Engineer: The target is the SH3 domain of rat Caskin-1: SAALQVRATKDYCNNYDLTSLNVKAGDIITVLEQHPDGRWKGCIHDNRTGNDRVGYFPSSLGEAIVK

The starting nanobody, numbered sequentially along its chain: QVQLQESGGGLVQPGGSLRLSCAASGSIRGTILSGWYRQTPGNQRELVATISSDGYPNYADSLKGRFTISRENAENTVYLQMNSLKPEDTAIYYCKYLILRSRNLARAYWGQGTQVTVSS

This is the structural model for those sequences.
């Protein structure tokens, strides 16, 4: 859709922060919140389950997907 | 179970305004995102606007500036203010809520849609 999406350029996992979003390189993240400190909130949709995984990730993690 | 109730649609002249609302009820642990999509016959639903639980709005590029999304934090209600309406805004408008199922998992719920018709 038209919402801001980024493609992760590397893996990200922070098991010490339960609010973090676990991400693998290549994942498409729909950006929900862009905080000024660079801590962005996003979601990754899982078509198999119909659920979204939700959490925070660093804004440096991904590149914007240009349409 | 979650139920969504849209209201505020109708017929309006070009240049006019409408305010859509969508109230969520039922078993709601928390709302991650709410927003609006629209659909014309023969086409896929397209994003109009979303707003996060912390109040961060996002708009489709082509619609920014004419439409404003907002929500009531104490109530599960999201609003879409549509100004300067054009005939191409004619569509069925669907609200969407992304609602927590657990700490890090959410599921989307959709309203039944409300018709907006902008006639010249």
């Amino acid at each position: 859709s038209a919402a801001l999406q980024v493609r992760a350029t590397k893996d990200y996992c922070n098991n010490y922060d339960l609010t973090s979003l676990n991400v693998k390189a290549g994942d498409i993240i729909t950006v929900l919140e862009q905080h000024p400190d660079g801590r962005w909130k996003g979601c990754i949709h899982d078509n198999r389950t119909g659920n979204d995984r939700v959490g925070y990730f660093p804004s440096s993690l991904g590149e914007a997907i240009v349409k | 179970q979650v139920q969504l109730q849209e209201s505020g649609g109708g017929l309006v002249q070009p240049g006019g305004s409408l305010r859509l609302s969508c109230a969520a009820s039922g078993s709601i642990r928390g709302t991650i995102l709410s927003g609006w999509y629209r659909q014309t016959p023969g086409n896929q639903r397209e994003l109009v606007a979303t707003i996060s639980s912390d109040g961060y709005p996002n708009y489709a590029d082509s619609l920014k500036g004419r439409f404003t999304i907002s929500r009531e934090n104490a109530e599960n209600t999201v609003y879409l203010q549509m100004n300067s309406l054009k005939p191409e805004d004619t569509a069925i408008y669907y609200c969407k809520y992304l609602i927590l199922r657990s700490r890090n998992l959410a599921r989307a719920y959709w309203g039944q849609g409300t018709q907006v018709t902008v006639s010249s």

Analyst: Every structure and effect on binding here is computed, a prediction model's judgment of the interface rather than a measurement.

Engineer: What happens with binder leucine 33 to alanine, serine 52 to asparagine and alanine 106 to valine?

Analyst: This mutant scores far below the starting design and has no reliable placement. Originally, Leu33 in CDR1 rests against target Leu32, Ser52 in CDR2 hydrogen-bonds to target Glu33, and Ala106 in CDR3 pairs backbones with target Asp52. Alanine may leave a hydrophobic gap, but any of the replacements could be responsible.

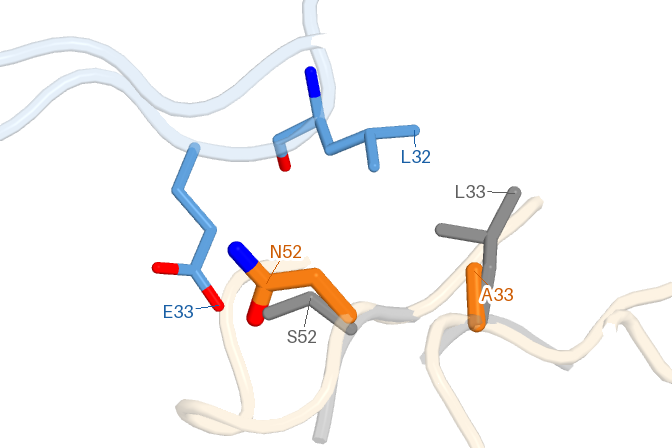
Serine 52 to asparagine and leucine 33 to alanine near target Leu32 and Glu33, overlaid on the earlier pose, with old side chains gray, new ones orange and target residues blue. In every panel, a dashed line is a polar contact in that particular model; some don't hold up in repeat predictions, and the text doesn't count them.

Engineer: And tyrosine 56 to arginine, arginine 101 to threonine and arginine 107 to leucine?

Analyst: A much weaker binder is expected, with its position uncertain. The starting design's Tyr56 lies against target Glu33 and Gln34, while its Arg101 only grazes target Asn51. Its Arg107 hydrogen-bonds to target Asn51 and the backbone of target Thr49, which a leucine side chain cannot do.

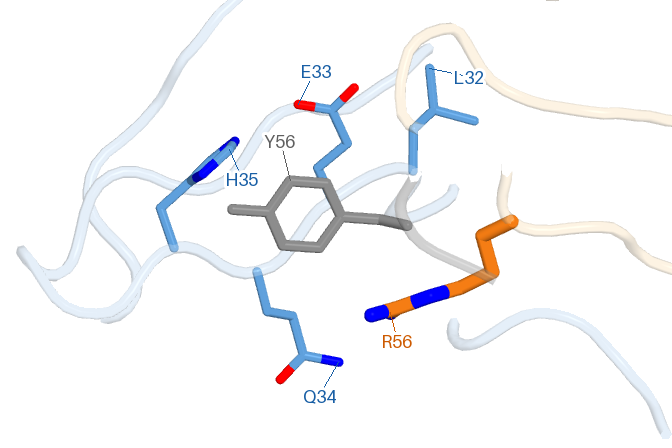
Tyrosine 56 to arginine beside target Glu33 and Gln34.

Engineer: What about isoleucine 32 to aspartate with leucine 98 to tyrosine?

Analyst: It scores below the starting design, without a dependable pose. Binder Ile32 normally meets target Val54, and binder Leu98 meets target Asp52. A charge beside valine is plausibly costly, though the bulkier tyrosine may also interfere.

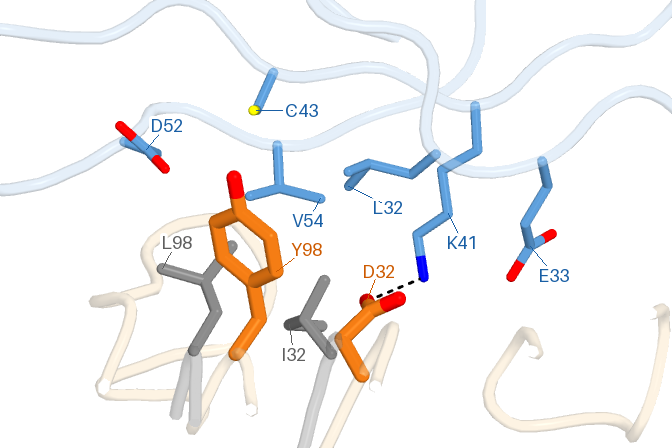
Leucine 98 to tyrosine and isoleucine 32 to aspartate near target Asp52 and Val54.

Engineer: How does leucine 33 to proline fare with asparagine 58 to tyrosine and arginine 107 to glutamine?

Analyst: Far below the starting design, and the model cannot place it confidently. The original Leu33 touches target Leu32, and Asn58 hydrogen-bonds to that residue's backbone. Proline could distort the binder's backbone, tyrosine needs more room, and glutamine lacks Arg107's reach toward target Thr49 and Asn51.

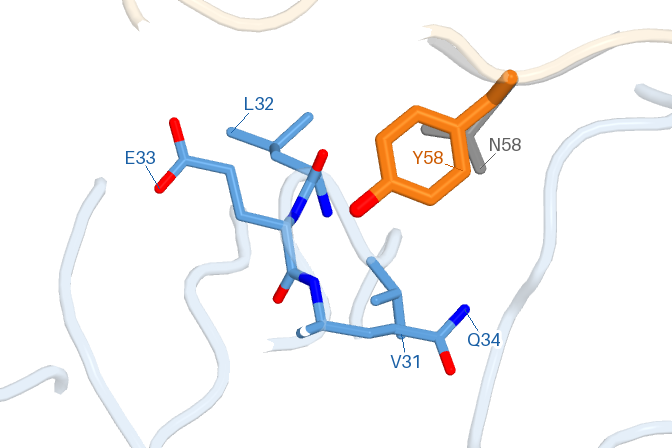
Asparagine 58 to tyrosine near target Leu32 and Glu33, superimposed on the earlier pose.

Engineer: Take leucine 33 to lysine, tyrosine 56 to phenylalanine and alanine 106 to valine.

Analyst: That is expected to bind much more weakly, and no trustworthy arrangement emerges. Lysine brings charge to the hydrophobic contact with target Leu32, phenylalanine removes a hydroxyl near target Glu33 and Gln34, and valine adds bulk where the backbone pairs with target Asp52. Their effects cannot be separated.

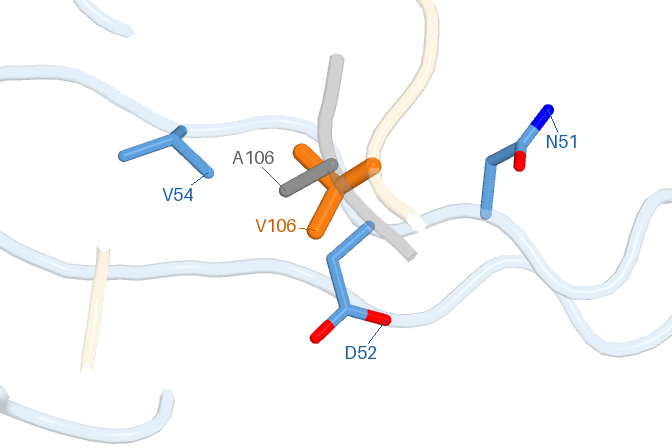
Alanine 106 to valine near target Asn51 and Asp52, overlaid on the earlier pose.

Engineer: What comes of aspartate 54 to lysine, tyrosine 56 to leucine and arginine 101 to isoleucine?

Analyst: This mutant scores above the starting design and becomes the best design so far. Binder Asp54 puts a negative charge near target Glu33; lysine keeps the contact and presumably relieves the repulsion. Leu56 trades tyrosine's partners for the hydrophobic target residues Leu4 and Val31, while Ile101 still only brushes target Asn51. The combination gains even though binder Ser52 loses its hydrogen bond and contact with target Glu33, and binder Asn58 its bond to the target backbone.

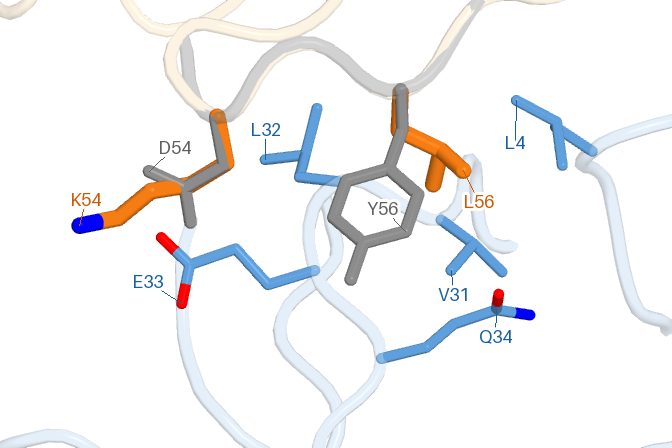
Tyrosine 56 to leucine and aspartate 54 to lysine near target Leu4, Val31 and Glu33, with the old binder laid onto the new pose.

Engineer: From there, what about isoleucine 32 to leucine and tyrosine 59 to methionine?

Analyst: It is expected to be a stronger binder, so both replacements carry forward. In the updated pose, binder Ile32 touches target Leu32 and Val54, and leucine keeps both partners. Neither residue at binder position 59 contacts the target consistently. Leucine's branching may fit better, but the contacts do not explain the gain.

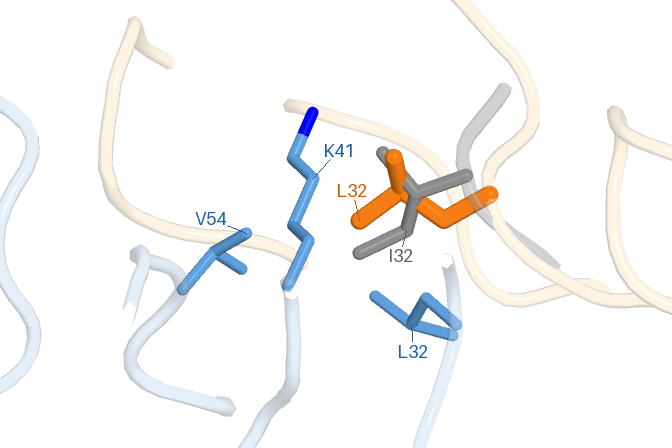
Isoleucine 32 to leucine beside target Leu32 and Val54.

Engineer: And proline 57 to isoleucine, asparagine 58 to aspartate and arginine 103 to serine?

Analyst: The mutant scores above the best design so far and takes its place. Binder position 57 shifts from skimming target Ala2 to skimming target Leu4. Asp58 sits against target Leu4 as asparagine does, and position 103 has no lasting contact either way. Binder Leu56 also picks up contact with target Leu4 in this comparison, so CDR2 may settle better against the target's N-terminal stretch.

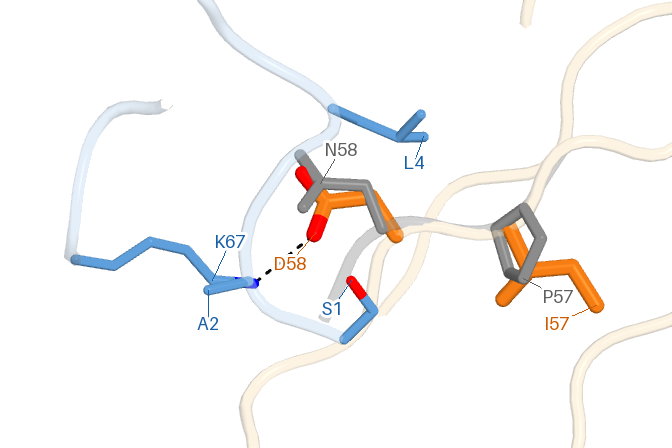
Asparagine 58 to aspartate and proline 57 to isoleucine near target Ala2 and Leu4.

Engineer: How about leucine 32 to aspartate with aspartate 58 to histidine?

Analyst: It scores far below the best design so far, with no credible docking. Aspartate again puts charge at the hydrophobic spot, here facing target Leu32 and Val54. Histidine also alters the residue against target Leu4, so position 32 cannot take all the blame.

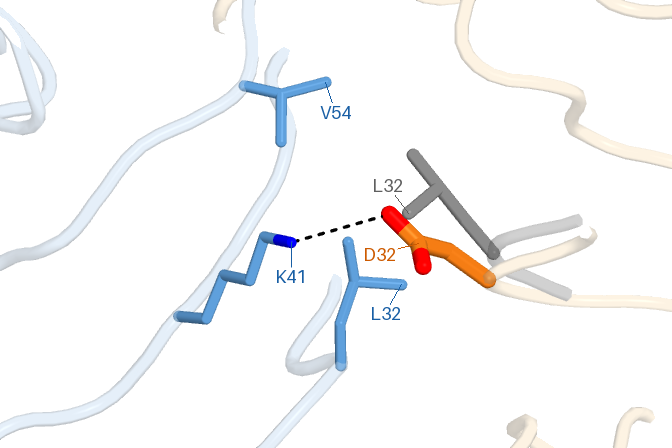
Leucine 32 to aspartate near target Leu32 and Val54.

Engineer: Consider arginine 29 to serine, leucine 32 to valine and aspartate 58 to asparagine.

Analyst: A weaker binder is expected. The shorter Val32 retains target Leu32 but loses target Val54, which binder Leu100 now touches. Asn58 keeps target Leu4, adds target Ala3 and hydrogen-bonds to that leucine's backbone. Position 29 has no regular contact before or after. Added contacts do not ensure a better result, and valine's shorter reach may outweigh them.

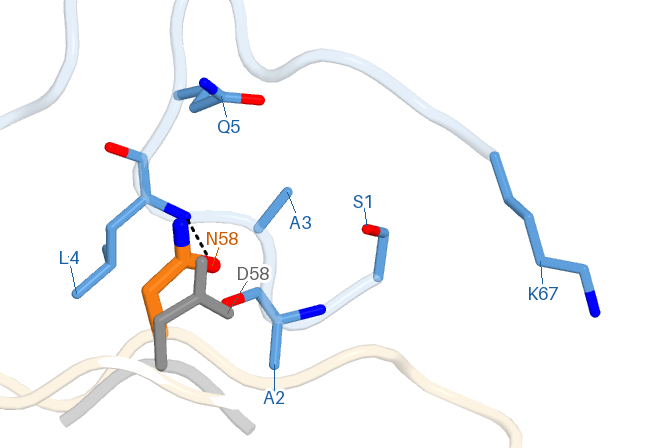
Aspartate 58 to asparagine beside target Ala3 and Leu4.

Engineer: What do aspartate 58 to alanine, leucine 105 to valine and alanine 106 to serine do?

Analyst: Together they score far below the best design so far. Binder Ala58 touches target Ala3 instead of Leu4, and binder Val105 touches target Asn51 instead of Arg53. Ser106 preserves the backbone hydrogen bond with target Asp52. Both shortened side chains give up their previous partners, a plausible source of the drop.

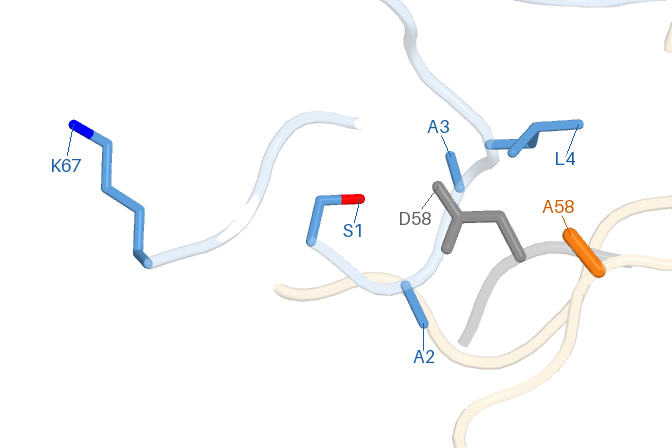
Aspartate 58 to alanine near target Ala3 and Leu4.

Engineer: And methionine 59 to leucine, leucine 105 to arginine and alanine 106 to histidine?

Analyst: The prediction is a much weaker binder with an unresolved pose. Binder Met59 only grazes target Ser1, so the CDR3 replacements look more suspect. Arginine could repel target Arg53, where Leu105 normally rests, and histidine could crowd the backbone pairing with target Asp52.

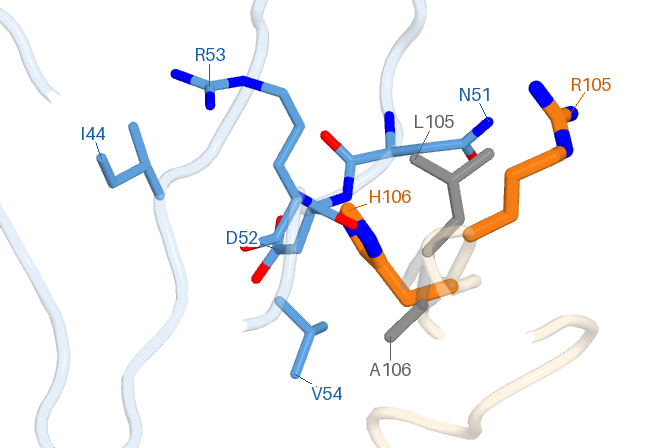
Alanine 106 to histidine and leucine 105 to arginine near target Asp52 and Arg53, overlaid on the earlier pose.

Engineer: What about leucine 32 to phenylalanine, methionine 59 to tryptophan and leucine 98 to isoleucine?

Analyst: This scores far below the best design so far and lacks a convincing placement. All three stay hydrophobic, which suggests that shape matters too. Phenylalanine may be too large against target Leu32 and Val54, isoleucine moves the branch near target Asp52, and tryptophan adds bulk near target Ser1.

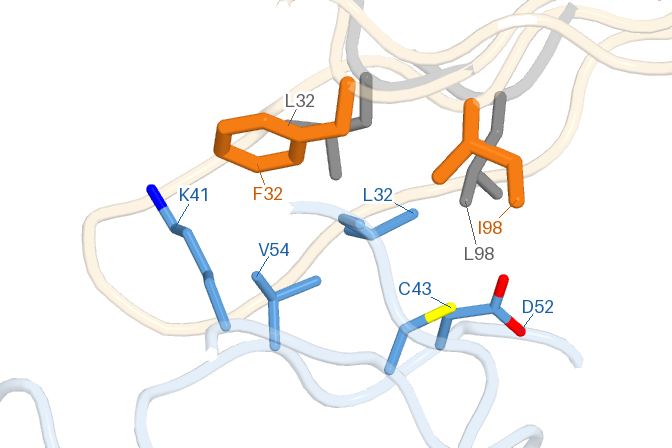
Leucine 32 to phenylalanine and leucine 98 to isoleucine near target Leu32, Asp52 and Val54.

Engineer: Take serine 52 to tryptophan, leucine 56 to glutamine and alanine 106 to tyrosine.

Analyst: Much weaker binding is expected, and the pose is uncertain. In the best design so far, Ser52 nestles against target Leu32 and hydrogen-bonds to its backbone, while Leu56 contacts target Leu4, Val31 and Gln34. Glutamine makes that largely hydrophobic contact polar, and large rings at binder positions 52 and 106 may obstruct close approaches to the target backbone.

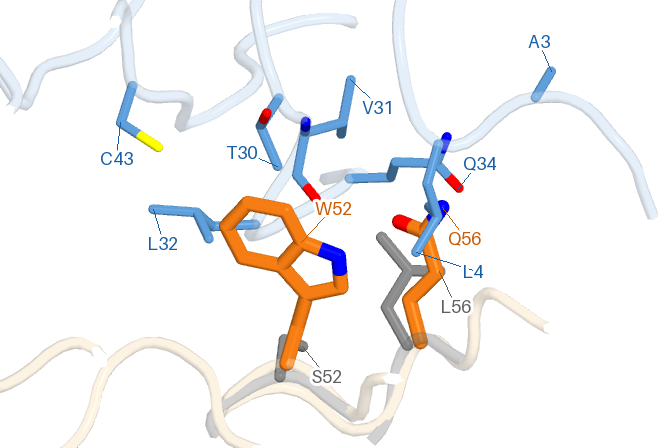
Leucine 56 to glutamine and serine 52 to tryptophan near target Leu4, Val31 and Leu32, superimposed on the earlier pose.

Engineer: How do leucine 33 to glycine, serine 52 to arginine and leucine 105 to aspartate fare?

Analyst: They score far below the best design so far, leaving no reliable pose. Glycine removes a side chain touching target Leu32, and arginine may not fit serine's space beside it. Aspartate could in principle pair with target Arg53, but no benefit shows in this combination.

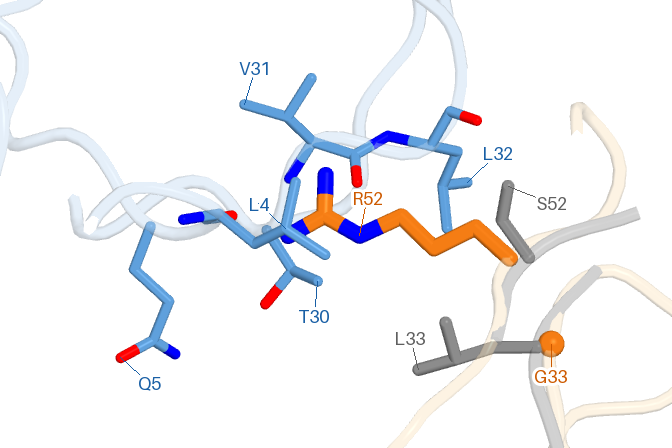
Serine 52 to arginine and leucine 33 to glycine near target Val31 and Leu32, overlaid on the earlier pose.

Engineer: And leucine 33 to glycine, serine 52 to glycine and asparagine 104 to threonine?

Analyst: This mutant is expected to be a far weaker binder. Neither glycine keeps a stable target contact, so their predecessors' hold on target Leu32 disappears. Binder Leu98 shifts from target Asp52 to target Leu32, while Thr104 retains the backbone hydrogen bond with target Val54. The losses around target Leu32 seem the likelier cause.

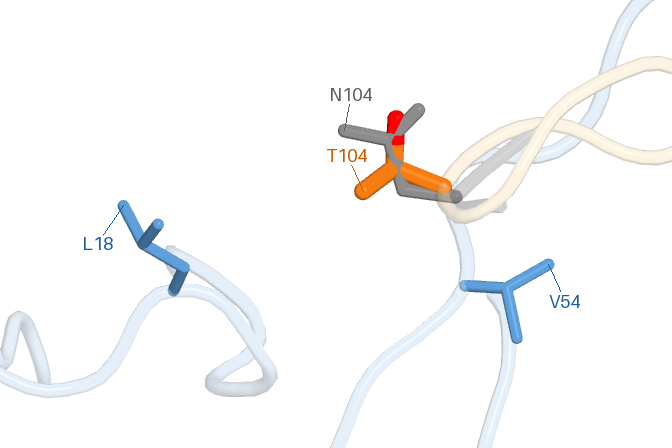
Asparagine 104 to threonine near target Leu18 and Val54.

Engineer: Which design comes out on top?

Analyst: The one that adds Ile57, Asp58 and Ser103 to the earlier Leu32, Lys54, Leu56, Met59 and Ile101. It scores far above the start, with a confidently predicted interface: QVQLQESGGGLVQPGGSLRLSCAASGSIRGTLLSGWYRQTPGNQRELVATISSKGLIDMADSLKGRFTISRENAENTVYLQMNSLKPEDTAIYYCKYLILISSNLARAYWGQGTQVTVSS

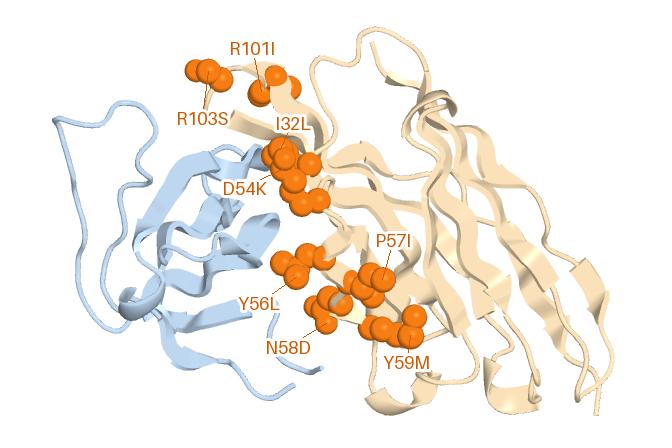
The final complex, with the target pale blue, the binder pale orange and side chains that differ from the start as orange spheres.

Engineer: So what does this target want from a binder?

Analyst: The predictions favor well-fitted aliphatic side chains over its hydrophobic strand residues: binder Leu32 against target Leu32 and Val54, binder Leu33 against target Leu32, and binder Leu56 against target Leu4, Val31 and Gln34. In CDR2 they also favor a small Ser52 bonding to the target backbone, Lys54 beside target Glu33, and Asp58 against target Leu4.

In CDR3, they favor keeping the backbone pairing of binder Asn104 and Ala106 with target Val54 and Asp52. That pairing is flanked by binder Leu98 against target Asp52, Leu105 against target Arg53, and Arg107 hydrogen-bonded to target Asn51.

They argue against charging or shrinking the leucines at binder positions 32, 33 and 105, adding bulk at 32, 52 or 106, and putting an acid at 54 beside target Glu33. Because every mutant combines replacements, each of these preferences remains an inference.